Variants of a minibinder against a bacterial thioesterase domain-containing protein

Target sequence: MSPLDMLKKINAMAEFNNWCGIEVTVAEPGFVEIQMPWRPEVGQYSGFLHAGLIGTLIDTACGFAAGTVAGPNLLAANFSVNCLRPAVGQKFIARARVVKPGKAQVFTSCDLFAVDAEGEKLVANGQTLLTVVQAA

Starting binder sequence: SYYVDKFEEAVKNATSKDEVAEKGKGIAEMMKEENPDTVSEEEYQDLLQKIEEEKAGAESIEIFILFVAMYLAVLEYKINQ

Predicted structure:
């Protein structure tokens, strides 16, 4: 079972991820790509991707990237988001990577792109600090 | 993913969490024995503990298999560094 197959199964267990339409498209040790299609339910009143969903994509991609080097029992301690452009597109792609692996904490970063007929545009970035926790 | 594939084959017909845990610990032991310069005793014992904790916490045998496979994959990646 590849890292991609493992993360697809993990993603499928989360009802919120399923509601969002999140798909894992790339998974390698320390790097994950996810995508989500645009639909009106994930938008804010001006037709941009809701900032909450921007946060969701960054947090999810970072958590998955950390999982490939630290295992499944992680909780986000903190994450930050910089909204760089209006997030407008037919789908969104988050690319996350591990910046610093660790036994107790994993530092990650993510770039979020909006995709349309003209291509990909960087619309947000962020960083997530994850803590390694015990199974409950 | 040599060790992860061995684990998946070993648990293919498993019917209990106890059986999955035994197979996972067996692969963990093999990893340490075959890679003594890269897998420390502390890392090995930590993996055994994570397998036991996950056995107690996982909702199903399928989830338990998946989480053990993830822990083994993490150690295997370190071995291959």
């Amino acid at each position: 079972m590849s890292p991609l197959d493992m993360l697809k199964k993990i993603n499928a267990m989360a009802e919120f991820n399923n509601w969002c339409g999140i798909e894992v498209t790339v998974a390698e040790p320390g790097f994950v790509e996810i995508q989500m299609p645009w639909r009106p339910e994930v938008g804010q009143y001006s037709g941009f991707l809701h900032a909450g969903l921007i946060g969701t994509l960054i947090d999810t991609a970072c958590g998955f990237a950390a999982g490939t080097v630290a295992g499944p029992n992680l909780l986000a301690a903190n994450f930050s988001v910089n909204c760089l452009r209006p997030a407008v597109g037919q789908k969104f792609i988050a690319r996350a990577r591990v910046v610093k692996p660790g036994k107790a904490q994993v530092f990650t970063s993510c770039d979020l792109f909006a995709v349309d007929a003209e291509g990909e545009k960087l619309v947000a970035n962020g960083q997530t600090l994850l803590t390694v926790v015990q199974a409950a | 993913s040599y060790y992860v594939d061995k684990f998946e084959e070993a648990v293919k017909n498993a019917t209990s969490k106890d059986e999955v845990a035994e197979k996972g610990k067996g692969i963990a032991e093999m990893m340490k024995e075959e890679n003594p310069d890269t897998v420390s005793e502390e890392e090995y014992q930590d993996l055994l503990q994570k397998i036991e904790e996950e056995k107690a916490g996982a909702e199903s045998i399928e989830i338990f298999i998946l989480f053990v496979a993830m822990y083994l994959a993490v150690l295997e990646y370190k071995i291959n560094q």

All structures and effects on binding described here are computed predictions, not measurements.

1. Problem: The starting binder is the first reference for comparison. Its E54, in helix 3, hydrogen-bonds to target N73. What does E54Q do? Solution: Predicted binding is essentially unchanged, and the reference stays. Q54 makes the same hydrogen bond, which suggests that this contact needs a polar partner but no negative charge.

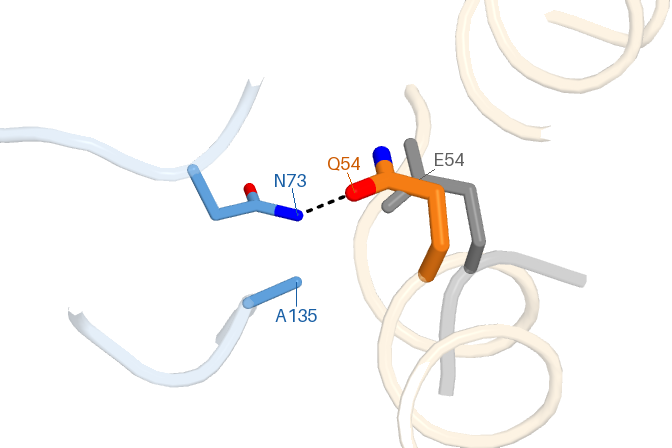
E54Q is shown with the old side chain in gray, the new one in orange, and target N73 and A135 in blue. Dashes in these pictures mark polar contacts in a single prediction; only those that persist from model to model count as bonds in the text.

2. Problem: Binder E8, in helix 1, lies against target M1 and hydrogen-bonds to its backbone, while E54 bonds to target N73. How does E8M+E54Y fare? Solution: The pair is predicted to diminish binding greatly and is dropped. The mutant cannot be placed reliably on the target. Losing two polar anchors at once may be responsible, but their effects cannot be separated.

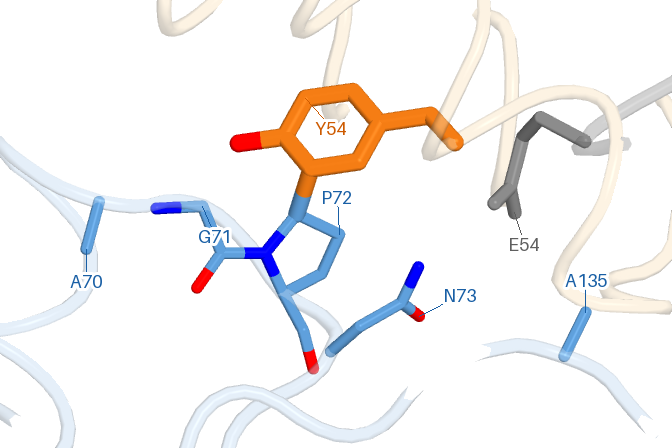
E54Y is shown with target A70, G71, P72, N73 and A135.

3. Problem: Binder S1, in the loop that starts the chain, only grazes target M1, the residue that E8 holds. What follows from S1M+E8F? Solution: This mutant is predicted to boost binding and becomes the reference. The binder's new M1 rests on target P3, as does binder Y77, while F8 touches target M1 without a hydrogen bond. Binder L66 loses contact with target M1, and M70 with target M6. The added nonpolar packing around P3 may outweigh these losses.

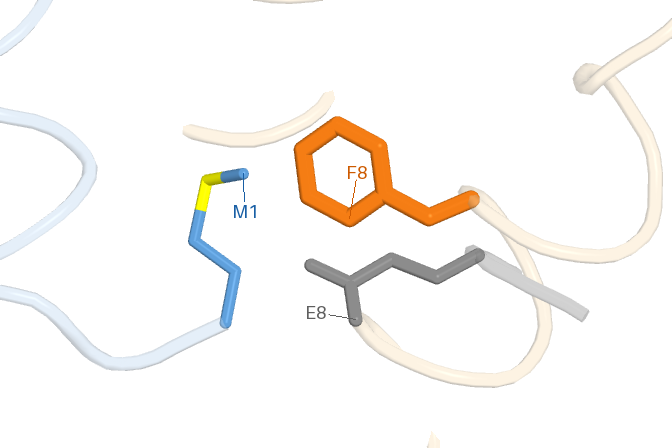
E8F is shown beside target M1.

4. Problem: Binder F8 now lies against target M1. What happens when F8E restores the glutamate? Solution: A boost in binding is predicted, making this the new reference. E8 regains its hydrogen bond to the backbone of target M1, which a phenyl ring cannot supply, and binder M70 again meets target M6. Only S1M now differs from the start, so the previous gain appears to have come from it, despite E8F.

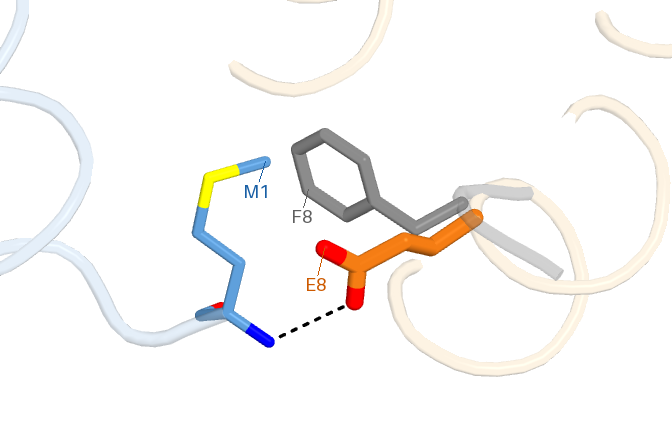
F8E is shown beside target M1.

5. Problem: Binder Y71, in helix 4, covers target G71 and P72 and hydrogen-bonds to N73. What is the effect of Y71S? Solution: It is predicted to diminish binding, so Y71 stays. Serine scarcely reaches target P72. Binder F67 and M70 also lose target I10, and M70 loses M6. New contacts from binder E53 to target A135 and from E54 to P72 apparently cannot replace a ring that seats the helix on this loop.

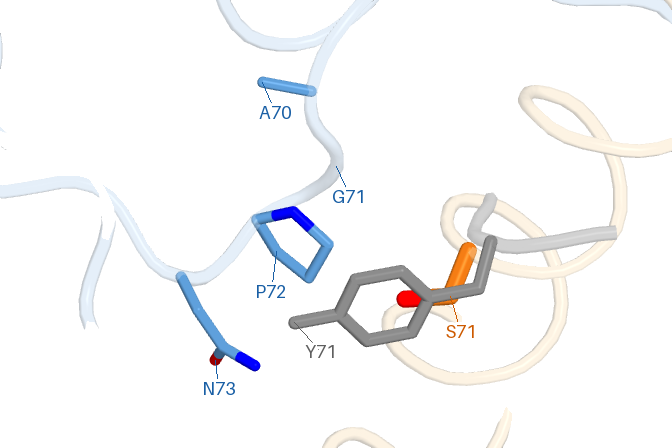
Y71S is shown with target A70, G71, P72 and N73.

6. Problem: Binder E8 holds target M1, and F67 in helix 4 spans target I10 and P72. What does E8W+F67V do? Solution: Predicted binding is sharply diminished, and neither change is kept. No dependable bound arrangement emerges. Removing the glutamate's hydrogen bond while shrinking a central hydrophobic side chain is a plausible cause, though either change could dominate.

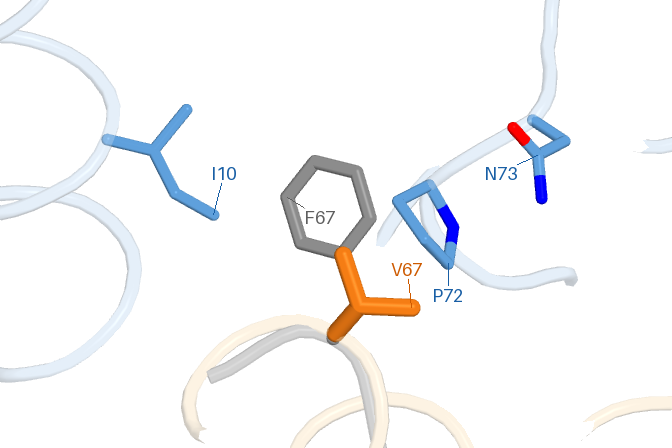
F67V is shown with target I10, P72 and N73.

7. Problem: Near F67 and its target partners I10 and P72, binder A69 lightly brushes target M1 and M6. How does F67V+A69M compare with the reference? Solution: It is predicted to diminish binding greatly and is set aside. V67 loses I10 and hardly reaches P72, while M69 presses against target M1 and M6. The mutant may leave a hollow at one site and add unwanted bulk at the other.

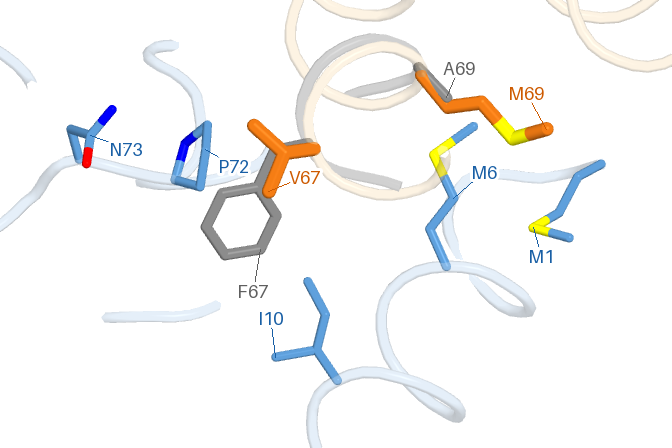
F67V+A69M is shown with target M1, M6, I10, P72 and N73.

8. Problem: What does A69I do alone, at the helix 4 position where alanine just skims target M1 and M6? Solution: Binding is predicted to be much diminished, so alanine remains. I69 packs against both target residues and binder M70 gains target G67 and G71, but binder V4 and A73 lose target M6. The branched side chain probably acts as a wedge, making its own contacts at its neighbors' expense.

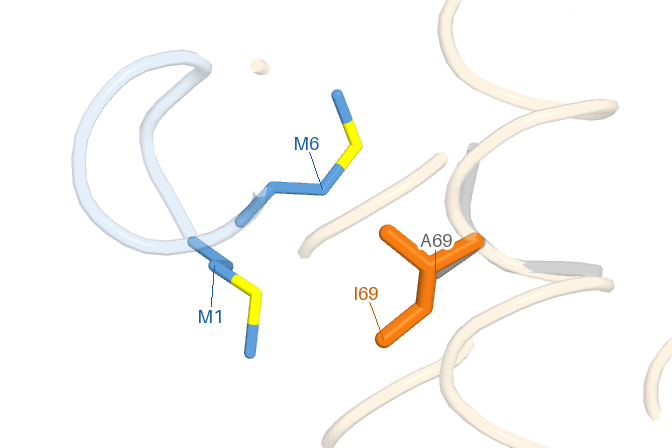
A69I is shown with target M1 and M6.

9. Problem: Binder L72, in helix 4, has no consistent contact with the target. Does L72I matter? Solution: Predicted binding stays about level, and the reference is retained. I72 does not engage the target either, so exchanging similar hydrophobic side chains here probably leaves the binding face undisturbed.

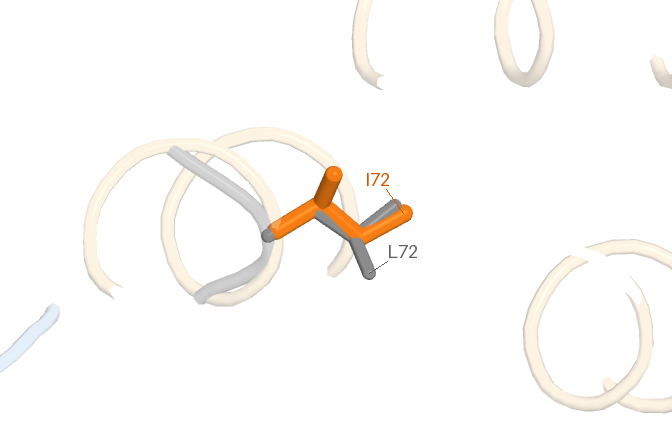
L72I is shown with no target residue close enough to be drawn.

10. Problem: Binder G57, in helix 3, grazes target A136, and F67 bridges target I10 and P72. What comes of G57L+F67I? Solution: Together they are predicted to diminish binding greatly and are discarded. L57 finds no lasting partner, I67 keeps only P72, and binder Y71 loses its hydrogen bond to target N73, although E53 gains target A135. Isoleucine may lack the ring's reach, and leucine may be too large for its site.

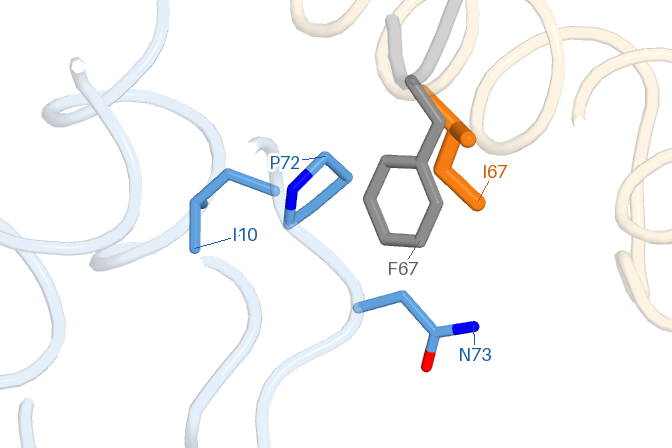
F67I is shown with target I10, P72 and N73.

11. Problem: Binder G57 lies at the edge of target A136, while F64 in helix 4 has no regular target partner. What does G57A+F64A do? Solution: The pair is predicted to boost binding, and both changes enter the reference. A57 nestles against target A135 and A136, A64 stays out of contact, and binder Y77 gains target T68. The added methyl group at 57 plausibly fills a small gap and steadies the helix, but F64A may also contribute.

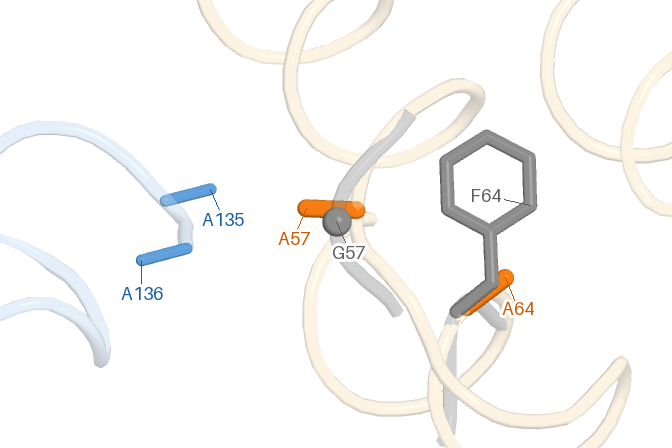
G57A+F64A is shown with target A135 and A136.

12. Problem: Binder A73, in helix 4, sits against target M6. How does A73M fare? Solution: No appreciable shift in binding is predicted, so A73 stays. Methionine keeps M6 and adds target P3 and T68, while binder M70 reaches target G67. The extra contacts bring no clear benefit, perhaps because holding a flexible side chain still has a cost.

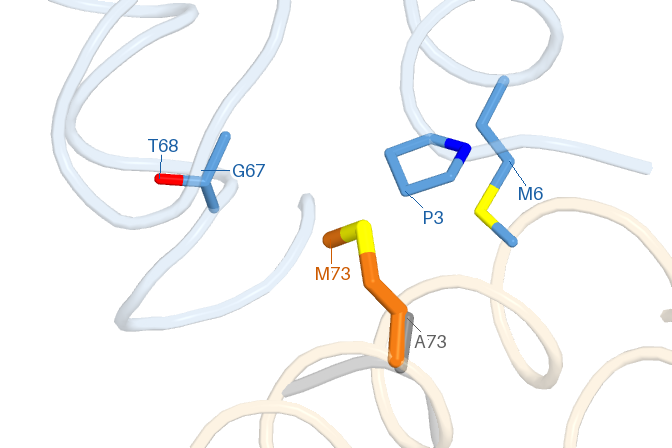
A73M is shown with target P3, M6, G67 and T68.

13. Problem: Binder E42, in helix 3, forms a salt bridge with target K103, and L66 in helix 4 lies across target M6, K9 and I10. What follows from E42P+L66M? Solution: Diminished binding is predicted, and the reference stands. The salt bridge disappears, M66 keeps only K9 and I10, and binder V4 also loses target M6. The missing charge pair, proline's tendency to disrupt helices and the looser packing could each play a part.

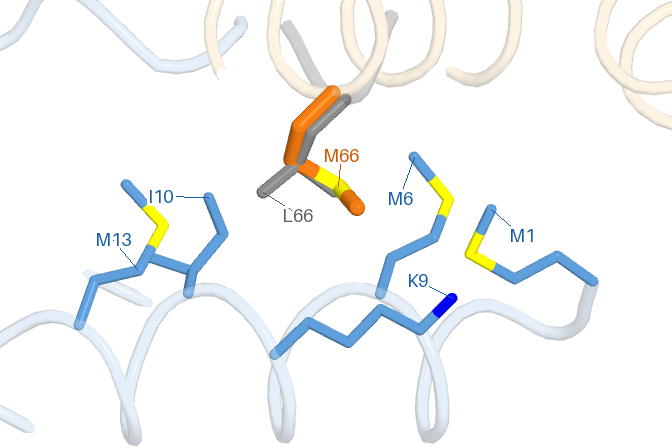
L66M is shown with target M1, M6, K9, I10 and M13.

14. Problem: Binder L66 contacts target M6, K9 and I10, and Y71 contacts target G71, P72 and N73. What is the effect of L66K+Y71K? Solution: The mutant is predicted to diminish binding severely and is dropped. Its position on the target is too uncertain to assign contacts. Burying two charges on a largely nonpolar surface is probably costly, and target K9 may repel binder K66.

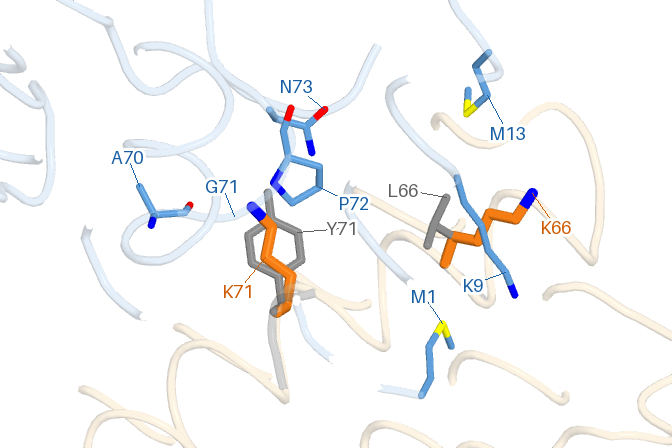
L66K+Y71K is laid onto the earlier design's pose, with target M1, K9, M13, A70, G71, P72 and N73.

15. Problem: What does L66F do to the binder's fit against target M6, K9 and I10? Solution: It is predicted to diminish binding greatly, so leucine stays. F66 keeps these partners and adds target M1. Target M6 gains contact with binder M1 but loses binder M70. The contacts alone do not explain so large a drop, though the rigid ring may suit this space less well than leucine.

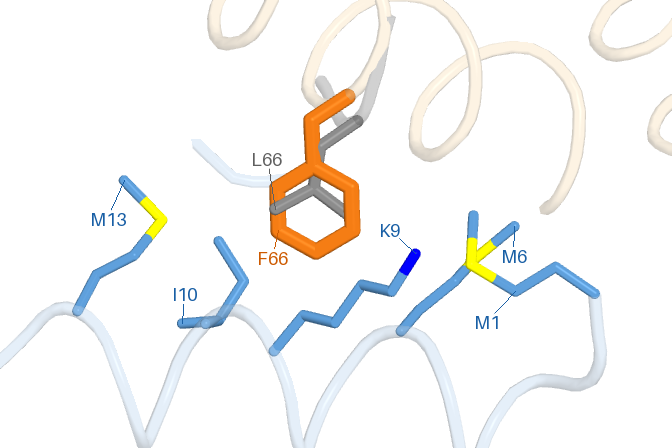
L66F is shown with target M1, M6, K9, I10 and M13.

16. Problem: Binder E53, in helix 3, rests on target Q134, and I63 in helix 4 rests on target M13. How does E53D+I63K compare? Solution: Predicted binding holds about steady, and the reference is unchanged. The shorter D53 leaves Q134 and only brushes target A135, while K63 still meets M13. Lysine's carbon chain can probably stand in for isoleucine here, and the Q134 contact seems dispensable.

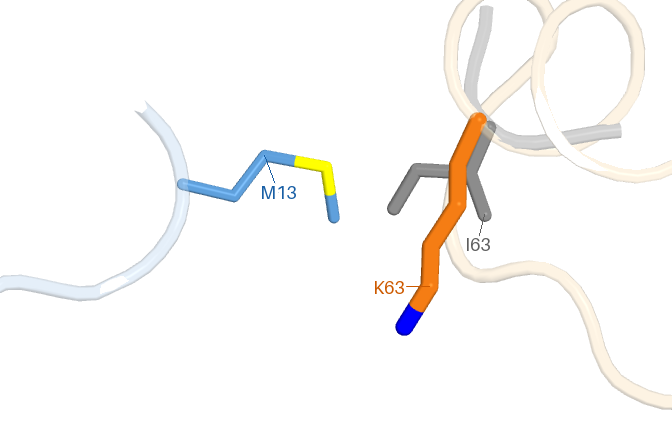
I63K is shown beside target M13.

17. Problem: Binder E53 touches target Q134, and A73 touches target M6. What happens with E53R+A73V? Solution: Greatly diminished binding is predicted, and the pair is set aside. R53 moves to target A135, V73 adds target P3, and binder M70 gains target G67 and G71. Meanwhile binder A57 loses target A135 and A136, and V4 loses target M6. Arginine may displace the target's tail from A57. Since methionine is tolerated at 73, any harm from valine would more likely reflect branching than size.

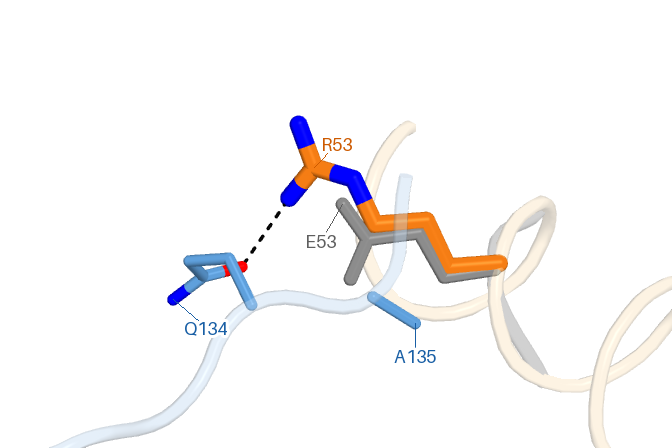
E53R is shown with target Q134 and A135.

18. Problem: Binder V4, in helix 1, packs against target M6, and E54 hydrogen-bonds to target N73. What does V4E+E54I do? Solution: It is predicted to diminish binding sharply and is not kept. E4 retains M6 and bonds to the backbone of target M1, but I54 has no stable partner. Binder M1 loses target P3, D5 loses its bond to target M1, and A57 loses target A135, while E53 gains A135 and L66 gains target M1. The lost N73 bond and a new charge beside D5 may both unsettle the interface.

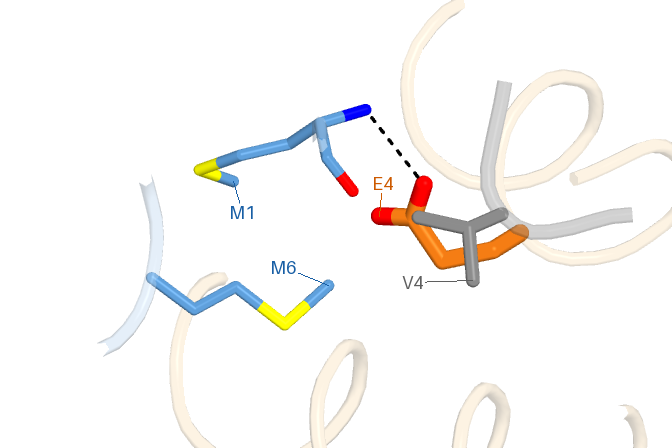
V4E is shown with target M1 and M6.

19. Problem: Binder Y71 lies over target G71 and P72 and bonds to N73. How does Y71M fare? Solution: The change is predicted to diminish binding, so tyrosine remains. M71 keeps only P72, and binder Y77 loses target T68, though M70 gains target G67. As with serine, the likely shortfall is the absence of a broad ring carrying a hydrogen-bonding group.

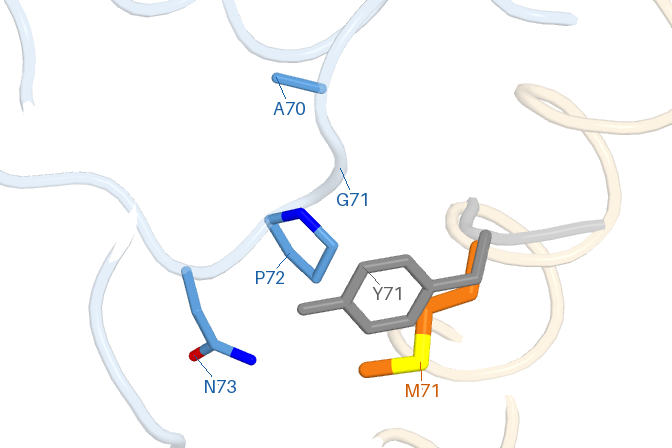
Y71M is shown with target A70, G71, P72 and N73.

The best design overall is mutant 11, which carries S1M+G57A+F64A. These changes are predicted to boost binding greatly over the start, and the interface is modelled with confidence.

Final binder sequence: MYYVDKFEEAVKNATSKDEVAEKGKGIAEMMKEENPDTVSEEEYQDLLQKIEEEKAAAESIEIAILFVAMYLAVLEYKINQ

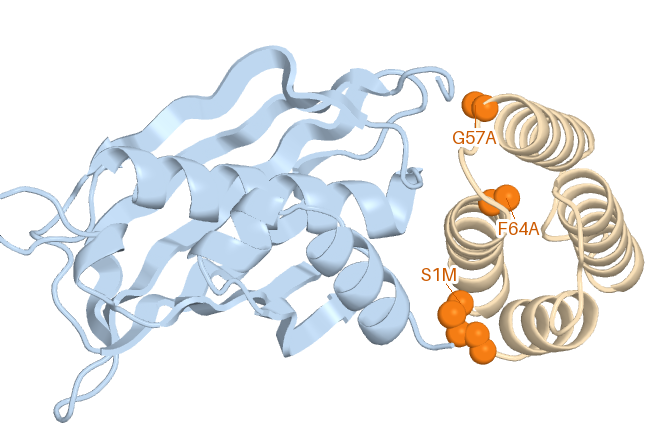
The final complex is shown with the target in pale blue, the binder in pale orange, and side chains that differ from the start as orange spheres.

What does this target want from a binder? The predictions favor a closely fitted hydrophobic face on helix 4. Binder L66, F67 and M70 cover the patch formed by target M6, I10 and P72, while Y71 supplies both a ring for the target's G71–P72 loop and a hydrogen bond to N73. Binder V74 and Y77 extend this face to target V69, A70, P3, P29 and T68. Single changes support leucine at 66 and tyrosine at 71. Phenylalanine looks preferable at 67, although it is only ever replaced alongside another change.

Around this core, the predictions favor methionine at binder position 1 against target P3, and alanine at 69 beside target M6. Alanine at 57, introduced together with F64A, suits the target's tail. The favored polar contacts are E8 to the backbone of target M1, glutamate or glutamine at 54 to target N73, and possibly E42 to target K103. The binder tolerates L72I, A73M and E53D+I63K without predicted gain.

The predictions argue against bulk at binder position 69, phenylalanine at 66 and loss of the tyrosine at 71. With less certainty, because the changes come in pairs, they also disfavor lysines in the hydrophobic core, smaller side chains at 67, large hydrophobic residues at 54 or 57, glutamate at 4, arginine at 53 and proline at 42. Added contacts alone are a poor guide, since a larger side chain can touch more of the target while loosening its neighbors' hold.